# Mutating a minibinder against a Lentinus tigrinus WSC-domain protein

The target was a WSC-domain-containing protein from Lentinus tigrinus, or possibly one domain of it.

Target sequence: MRFTPLTLIALALPVYVYSFDPPTLPFGWTTWYACVVDNPSRVIVDDVITQSSNNTPAACIEHCDAQLYLWAGVEYSNECHCGIGLQPLGPPPQAPVSECDLPCSGDPNLACGGSWRIQIYLCTGLPRCGA

Starting binder sequence: SLMQILQKMQMLLYRMLKRALKKLKKKKKKKKPSGPPPGPPGPPGPDEDEILMEIRMLKQALMFVMQLQYHLQQQ

Computed backbone of the complex, before any changes:
Amino acid sequence: MRFTPLTLIALALPVYVYSFDPPTLPFGWTTWYACVVDNPSRVIVDDVITQSSNNTPAACIEHCDAQLYLWAGVEYSNECHCGIGLQPLGPPPQAPVSECDLPCSGDPNLACGGSWRIQIYLCTGLPRCGA
Amino acid sequence: SLMQILQKMQMLLYRMLKRALKKLKKKKKKKKPSGPPPGPPGPPGPDEDEILMEIRMLKQALMFVMQLQYHLQQQ
């Protein structure tokens, strides 16, 4: 049996179970890592975790920015993480974006990480963010 | 190595930023109002301005160190 052109095309196409909207981020903040493997020691240094029924990347970032943190992350649908840095020093273990597939508690059209999977945001527009 | 030096600087900056954030929290707790203030909230005091400037400078230093680390990783 030989592969047909349609069979080869189907094998090359990515399969998406659910497509999330891109989040609108507050001014000066960027997506630093799309999806990172988190652990009990935490990738975010001095990680302050808040559980919210209204969690979105924008809401979490605003929460962290108001507390003057440089780093924000959304995890497990309802977790907002804030902190001062990343650990270990160097790039954290990254995961496929498909593993950050839990809808945000504050907006089901947006992704908010997964089980031990965190989306990482950084204030890159200093001094405007973190003021 | 240069990367090891940058990593040591990064850890020092994390420690300094953590300390500065704690100082800011202590200053805000000591300024609790006894009742609702009339009009808009006033500006931060002079010592609070110094802590805020330190925090801003530490954030900029961290961003600079991270940019250097990124360039080293590309080589």

Every structure and binding outcome here was predicted by computation, and none was measured.

## Trial 1: K26A

The starting design served as the first reference, the best design so far against which a trial was judged. Its K26, in helix 1, made no steady contact with the target. With K26A, the model rated the binder less likely to bind, and the mutation was dropped. A26 made no steady contact either, so the contacts did not explain the result.

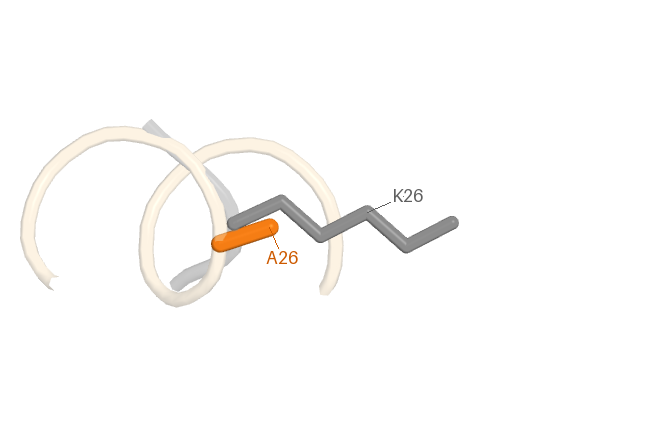
K26A, with the old side chain in gray and the new one in orange; target residues are blue in the close-ups, but none is near enough to be drawn here. These views use one predicted model apiece and draw its polar contacts as dashes; the discussion ignores those that don't recur across predictions.

## Trial 2: L21A

Binder L21, in helix 1, rested against Y69 in a target loop. Shortening it to alanine made binding far less likely by the model, and leucine stayed. The variant could not be placed on the target with confidence. A methyl group probably could not cover the tyrosine ring as leucine had, leaving a gap in the hydrophobic packing.

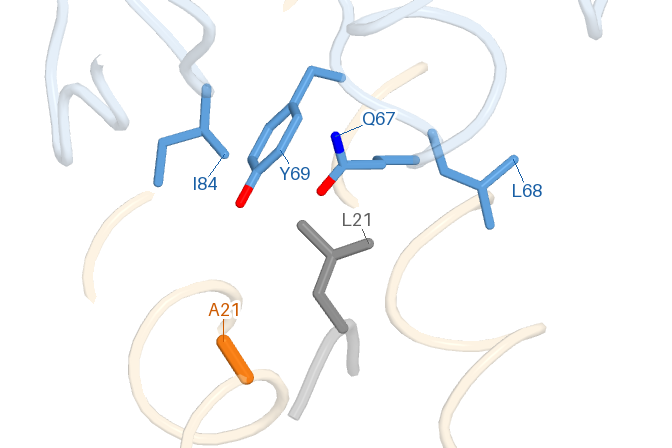
L21A, shown with target Q67, L68, Y69 and I84.

## Trial 3: Q73R

Near the end of helix 2, binder Q73 lay against target P91 and was replaced with arginine. The variant was predicted to be more likely to bind and became the reference.

R73 kept the contact with P91, while elsewhere binder K59 lost a hydrogen bond to the backbone of target G130. The contacts thus gave no clear reason for the gain. Arginine's long chain and flat guanidinium group may have suited a loop offering both a proline ring and backbone carbonyls.

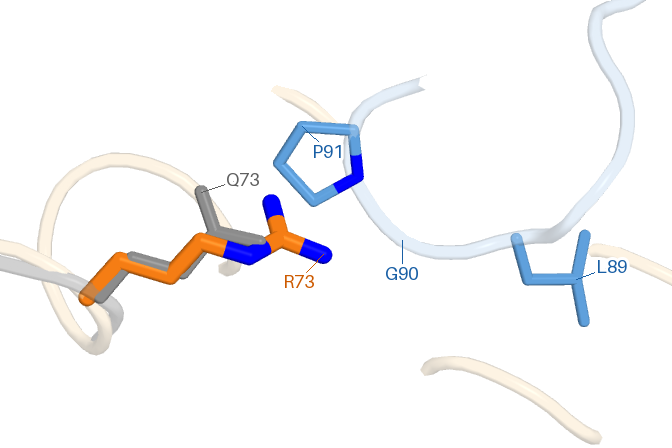
Q73R beside target L89, G90 and P91.

## Trial 4: Y14Q

Binder Y14, in helix 1, touched target V45, I84, G85 and L89 and formed a hydrogen bond to the backbone of target L86. Y14Q lowered the modelled likelihood of binding and was not kept.

Q14 retained only the contact with G85. Tyrosine combines a broad ring for hydrophobic packing with a hydroxyl at its tip. Glutamine can also form hydrogen bonds, but it apparently lacked the reach and surface to do either job here.

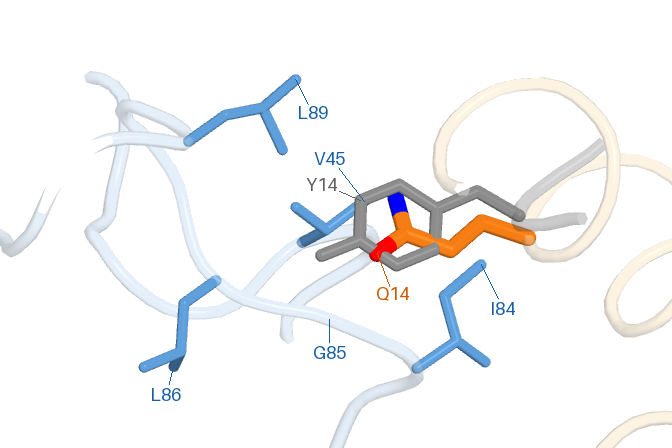
Y14Q among target V45, I84, G85, L86 and L89.

## Trial 5: L17M

This trial put methionine in place of binder L17, which leaned on target I84 from helix 1. The model judged the variant much less likely to bind, so the reference was unchanged.

No reliable pose emerged. Both residues are hydrophobic and similar in volume, but methionine is unbranched and more flexible. The position seemed to depend on leucine's particular shape as well as its nonpolar character.

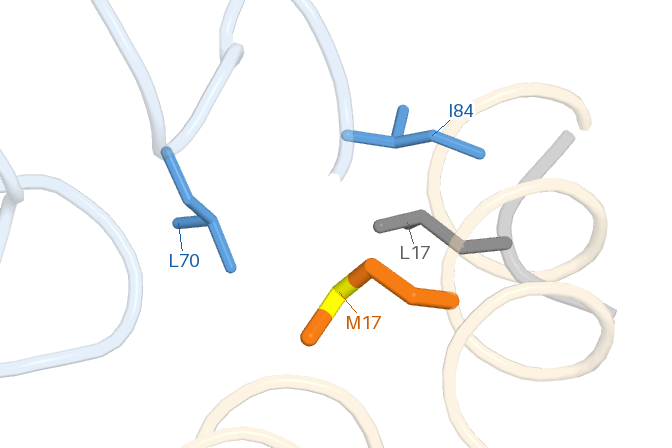
L17M, with target L70 and I84.

## Trial 6: K18N

Binder K18, also in helix 1, lay against target D46 and formed a salt bridge with it. After mutation to asparagine, binding was far less likely according to the model, and the variant was discarded.

Its position on the target was uncertain. Asparagine removed the positive charge, but it also introduced a short polar side chain that fits helices poorly. This trial could not separate the cost of losing lysine from the cost of adding asparagine.

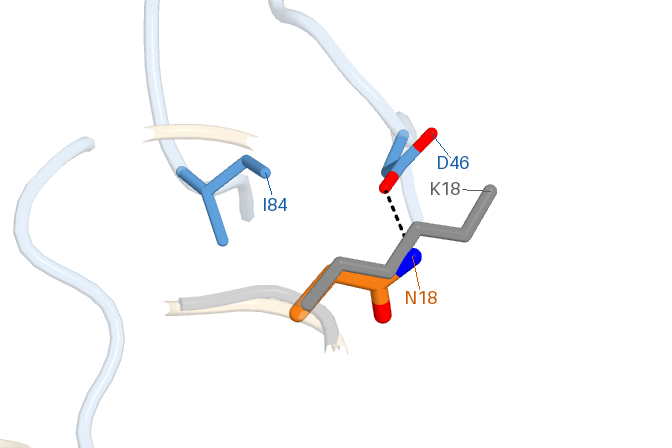
K18N next to target D46 and I84.

## Trial 7: Q10N

Binder Q10 was one of the helix 1 residues touching target L89. Q10N, which shortened the side chain by a methylene group, left the binder less likely to bind in the prediction and was set aside.

N10 still touched L89. The shorter residue may have offered the leucine less nonpolar surface, or its low helix propensity may have unsettled the helix.

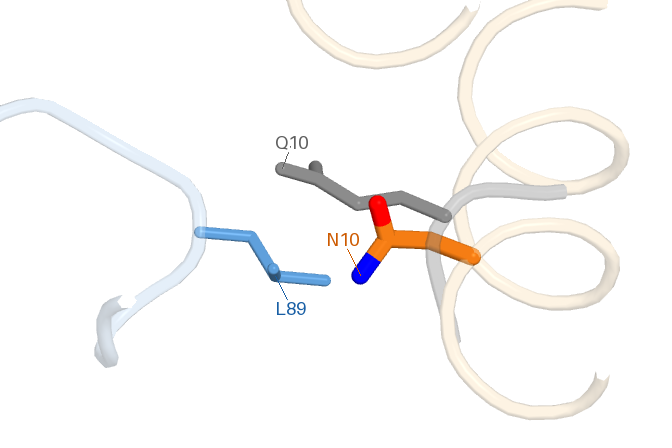
Q10N and target L89.

## Trial 8: R73K

Lysine was tried in place of binder R73, the helix 2 residue lying against target P91. The predicted chance of binding fell sharply, and arginine was retained.

The model found no convincing placement for this variant. Since lysine preserved the charge, a positive charge alone was evidently not enough. Arginine and the original glutamine both end in flat groups that can donate hydrogen bonds, and that geometry may have suited the proline loop better than lysine's amine.

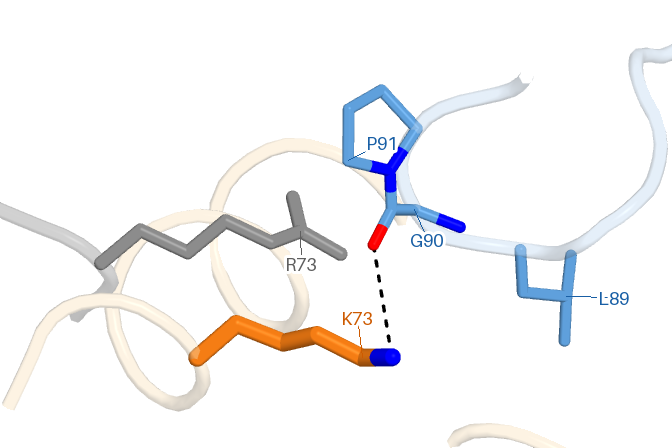
R73K alongside target L89, G90 and P91.

## Trial 9: Q10E

Binder Q10, in contact with target L89, was next changed to glutamate, which has nearly the same shape but a negative charge. By the model, this variant was less likely to bind, and glutamine remained.

E10 maintained the L89 contact, but binder R73 lost its contact with target P91. A carboxylate is costly to shield from water beside a leucine, and it may also have shifted the way the binder met this loop.

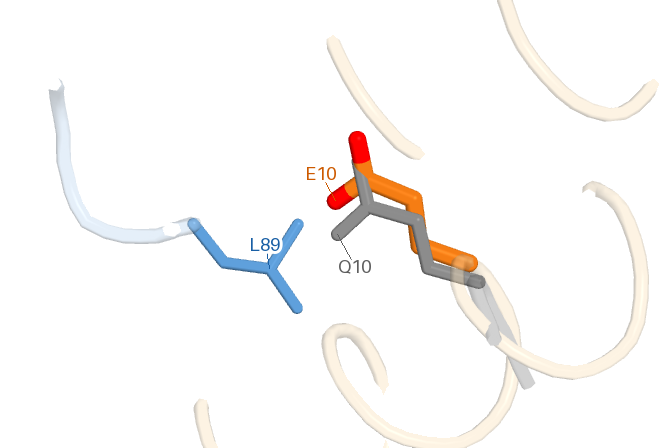
Q10E with target L89.

## Trial 10: K59N and M63Q

This trial changed a pair of helix 2 residues. Binder K59 had touched target L68, L70 and L126 and hydrogen-bonded to the L68 backbone, while binder M63 had contacted target L122, T124 and L126. The double mutant came out far less likely to bind in the model, and neither mutation was carried forward.

It had no dependable pose. Both changes put polar amides against a leucine-rich surface, where methionine and the long aliphatic stem of lysine had presumably fitted better. The loss could not be assigned to either mutation alone.

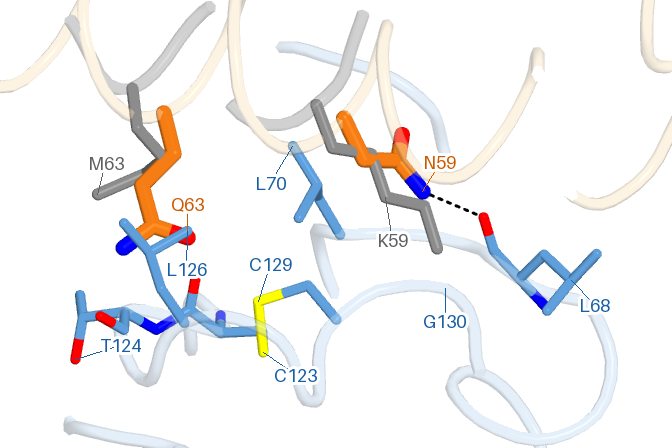
K59N and M63Q, with target L68, L70, C123, T124, L126, C129 and G130.

## Trial 11: Q60L

Binder Q60, in helix 2, touched target L126 and was exchanged for leucine. The model considered binding much less likely, so Q60 stayed.

The variant could not be positioned with any certainty, and the contacts offered no explanation. Placing one leucine beside another looks favorable, but if this site was largely exposed to water, a polar residue may have been the better fit.

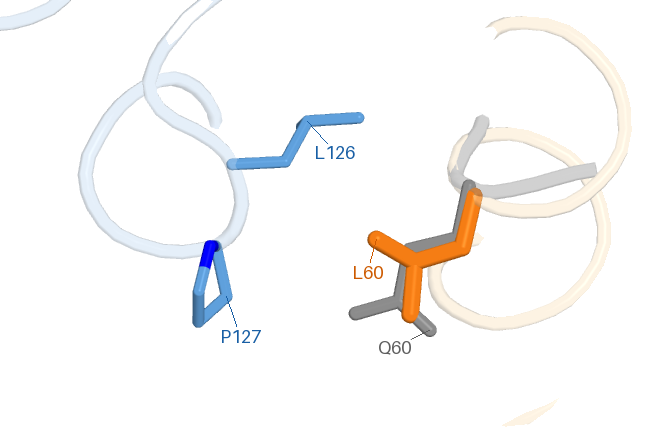
Q60L, with the variant laid onto the reference's pose, near target L126 and P127.

## Trial 12: M11L

In helix 1, binder M11 sat against target L89. With leucine in its place, the design was more likely to bind by the model and took over as the reference, now carrying Q73R and M11L.

L11 touched the same target residue. Leucine favors helices and has fewer rotatable bonds than methionine, so it may have made a similar hydrophobic contact while giving up less freedom of motion.

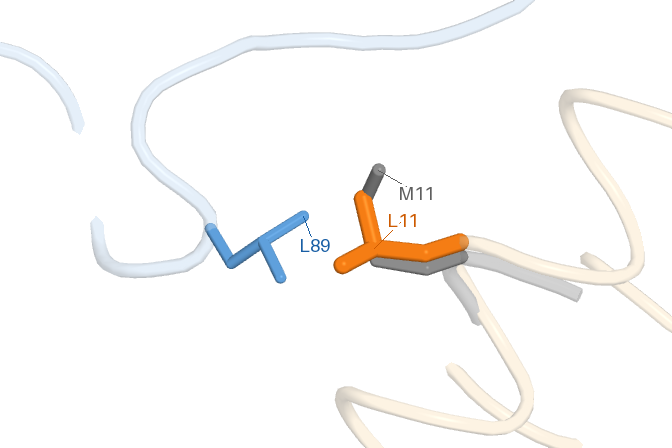
M11L against target L89.

## Trial 13: K18A and M66I

Here a mutation in each helix was tested together. Binder K18 had formed the salt bridge with target D46, and binder M66 had rested on W32 and W71 in the target's strands. The pair raised the predicted likelihood of binding by a large margin, and both mutations entered the reference.

A18 only grazed target D46 and I84. I66 kept the tryptophan contacts and also reached target L122. Compact, branched isoleucine may have filled this hydrophobic patch more snugly, and alanine, unlike the asparagine tried earlier, favors a helix. Neither mutation was tested alone, so the credit could not be divided. The salt bridge, however, was dispensable in this combination.

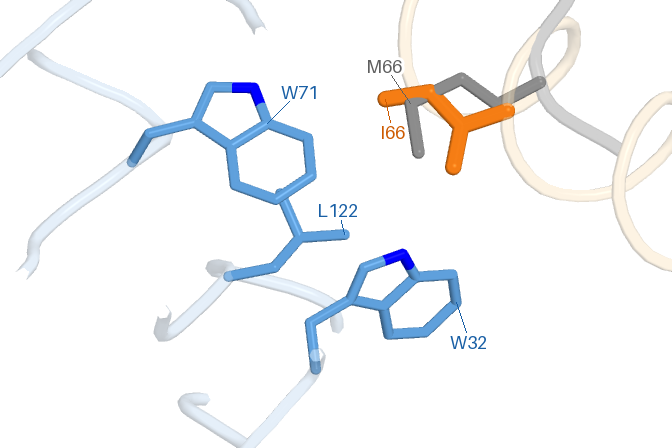
M66I with target W32, W71 and L122.

## Trial 14: Q10M

Methionine was substituted for binder Q10, the neighbor of target L89. The variant was about as likely to bind as the reference, by the model, and was not adopted.

M10 still contacted L89, and binder Q69 gained a hydrogen bond to the backbone of that residue, with no net benefit. Together with Q10N and Q10E, this suggested that the position preferred a fairly long, uncharged side chain, whether polar or not.

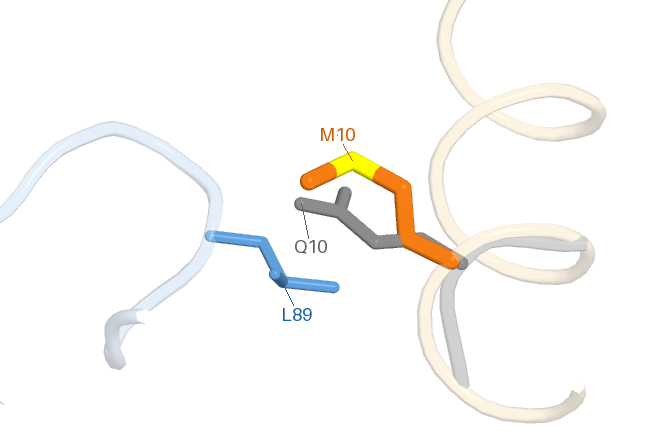
Q10M next to target L89.

## Trial 15: L17I

Binder L17, lying against target I84, was changed to its isomer isoleucine. Binding became far less likely in the model's estimate, and leucine was kept.

I17 still touched I84, but target L68 lost its contact with binder I55 and gained one with binder L21. Moving the branch closer to the backbone may have altered how the helices sat on the target. As with L17M, a similar size and hydrophobicity appeared insufficient to replace leucine.

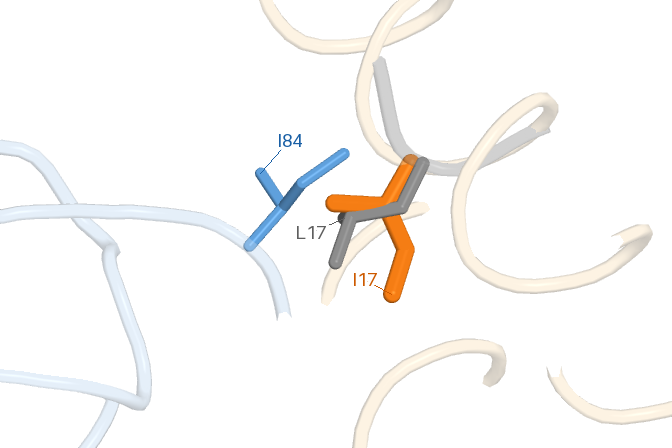
L17I beside target I84.

## Trial 16: K25R

Binder K25, in helix 1, only brushed target Y69. Replacing it with arginine left the modelled likelihood of binding essentially unchanged, and the reference stood.

R25 formed a hydrogen bond to the backbone of target Q67. At the edge of an interface, such a bond competes with water and restrains a flexible side chain, which may be why it added nothing.

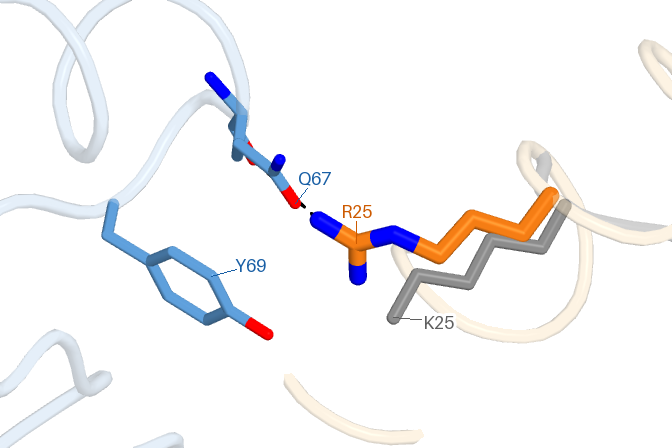
K25R near target Q67 and Y69.

## The final design

The best design overall came from trial 13 and carried M11L, K18A, M66I and Q73R. The model rated it far more likely to bind than the starting design and predicted its interface with confidence. In that structure, binder R73 hydrogen-bonded to the backbone of target L89, and the bond from binder K59 to the backbone of target G130 was present again.

Final binder sequence: SLMQILQKMQLLLYRMLARALKKLKKKKKKKKPSGPPPGPPGPPGPDEDEILMEIRMLKQALMFVIQLQYHLRQQ

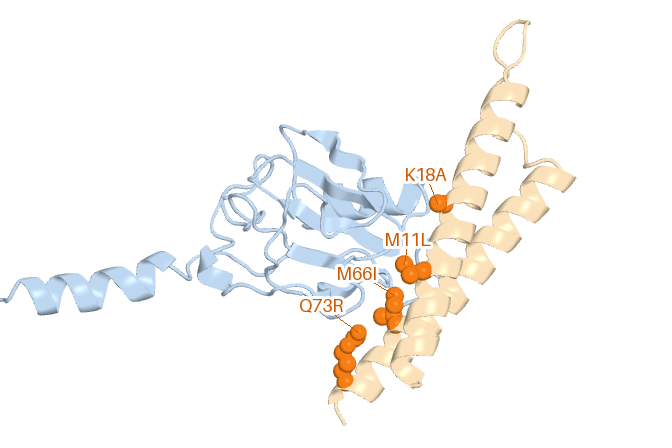
The whole final complex, with the target in pale blue, the binder in pale orange and the side chains that differ from the start as orange spheres.

## What this target wants from a binder

The predictions favored closely fitted hydrophobic side chains, supported by hydrogen bonds to the target's backbone. On binder helix 1, that meant Y14 spanning the target loops around V45 and I84 to L89, L17 against target I84, and L21 against target Y69. Target L89 was best served by leucine at binder position 11 and a long, uncharged residue at position 10. Position 18 needed no salt bridge when alanine there was paired with I66.

On binder helix 2, the favored design placed K59 and M63 across the target's leucine-rich surface, with I55 and L62 meeting target L68 and L70. I66 covered target W32, W71 and L122, and arginine was preferred at position 73, beside target P91.

The predictions argued against shrinking binder Y14 or L21, putting asparagine at 10 or 18, adding a negative charge at 10, or placing amides at both 59 and 63. They also disfavored Q60L and K26A, for reasons the contacts did not reveal. Even conservative swaps, such as L17M, L17I and R73K, were predicted to be very costly, so the shape of a side chain appeared to matter as much as its chemical class.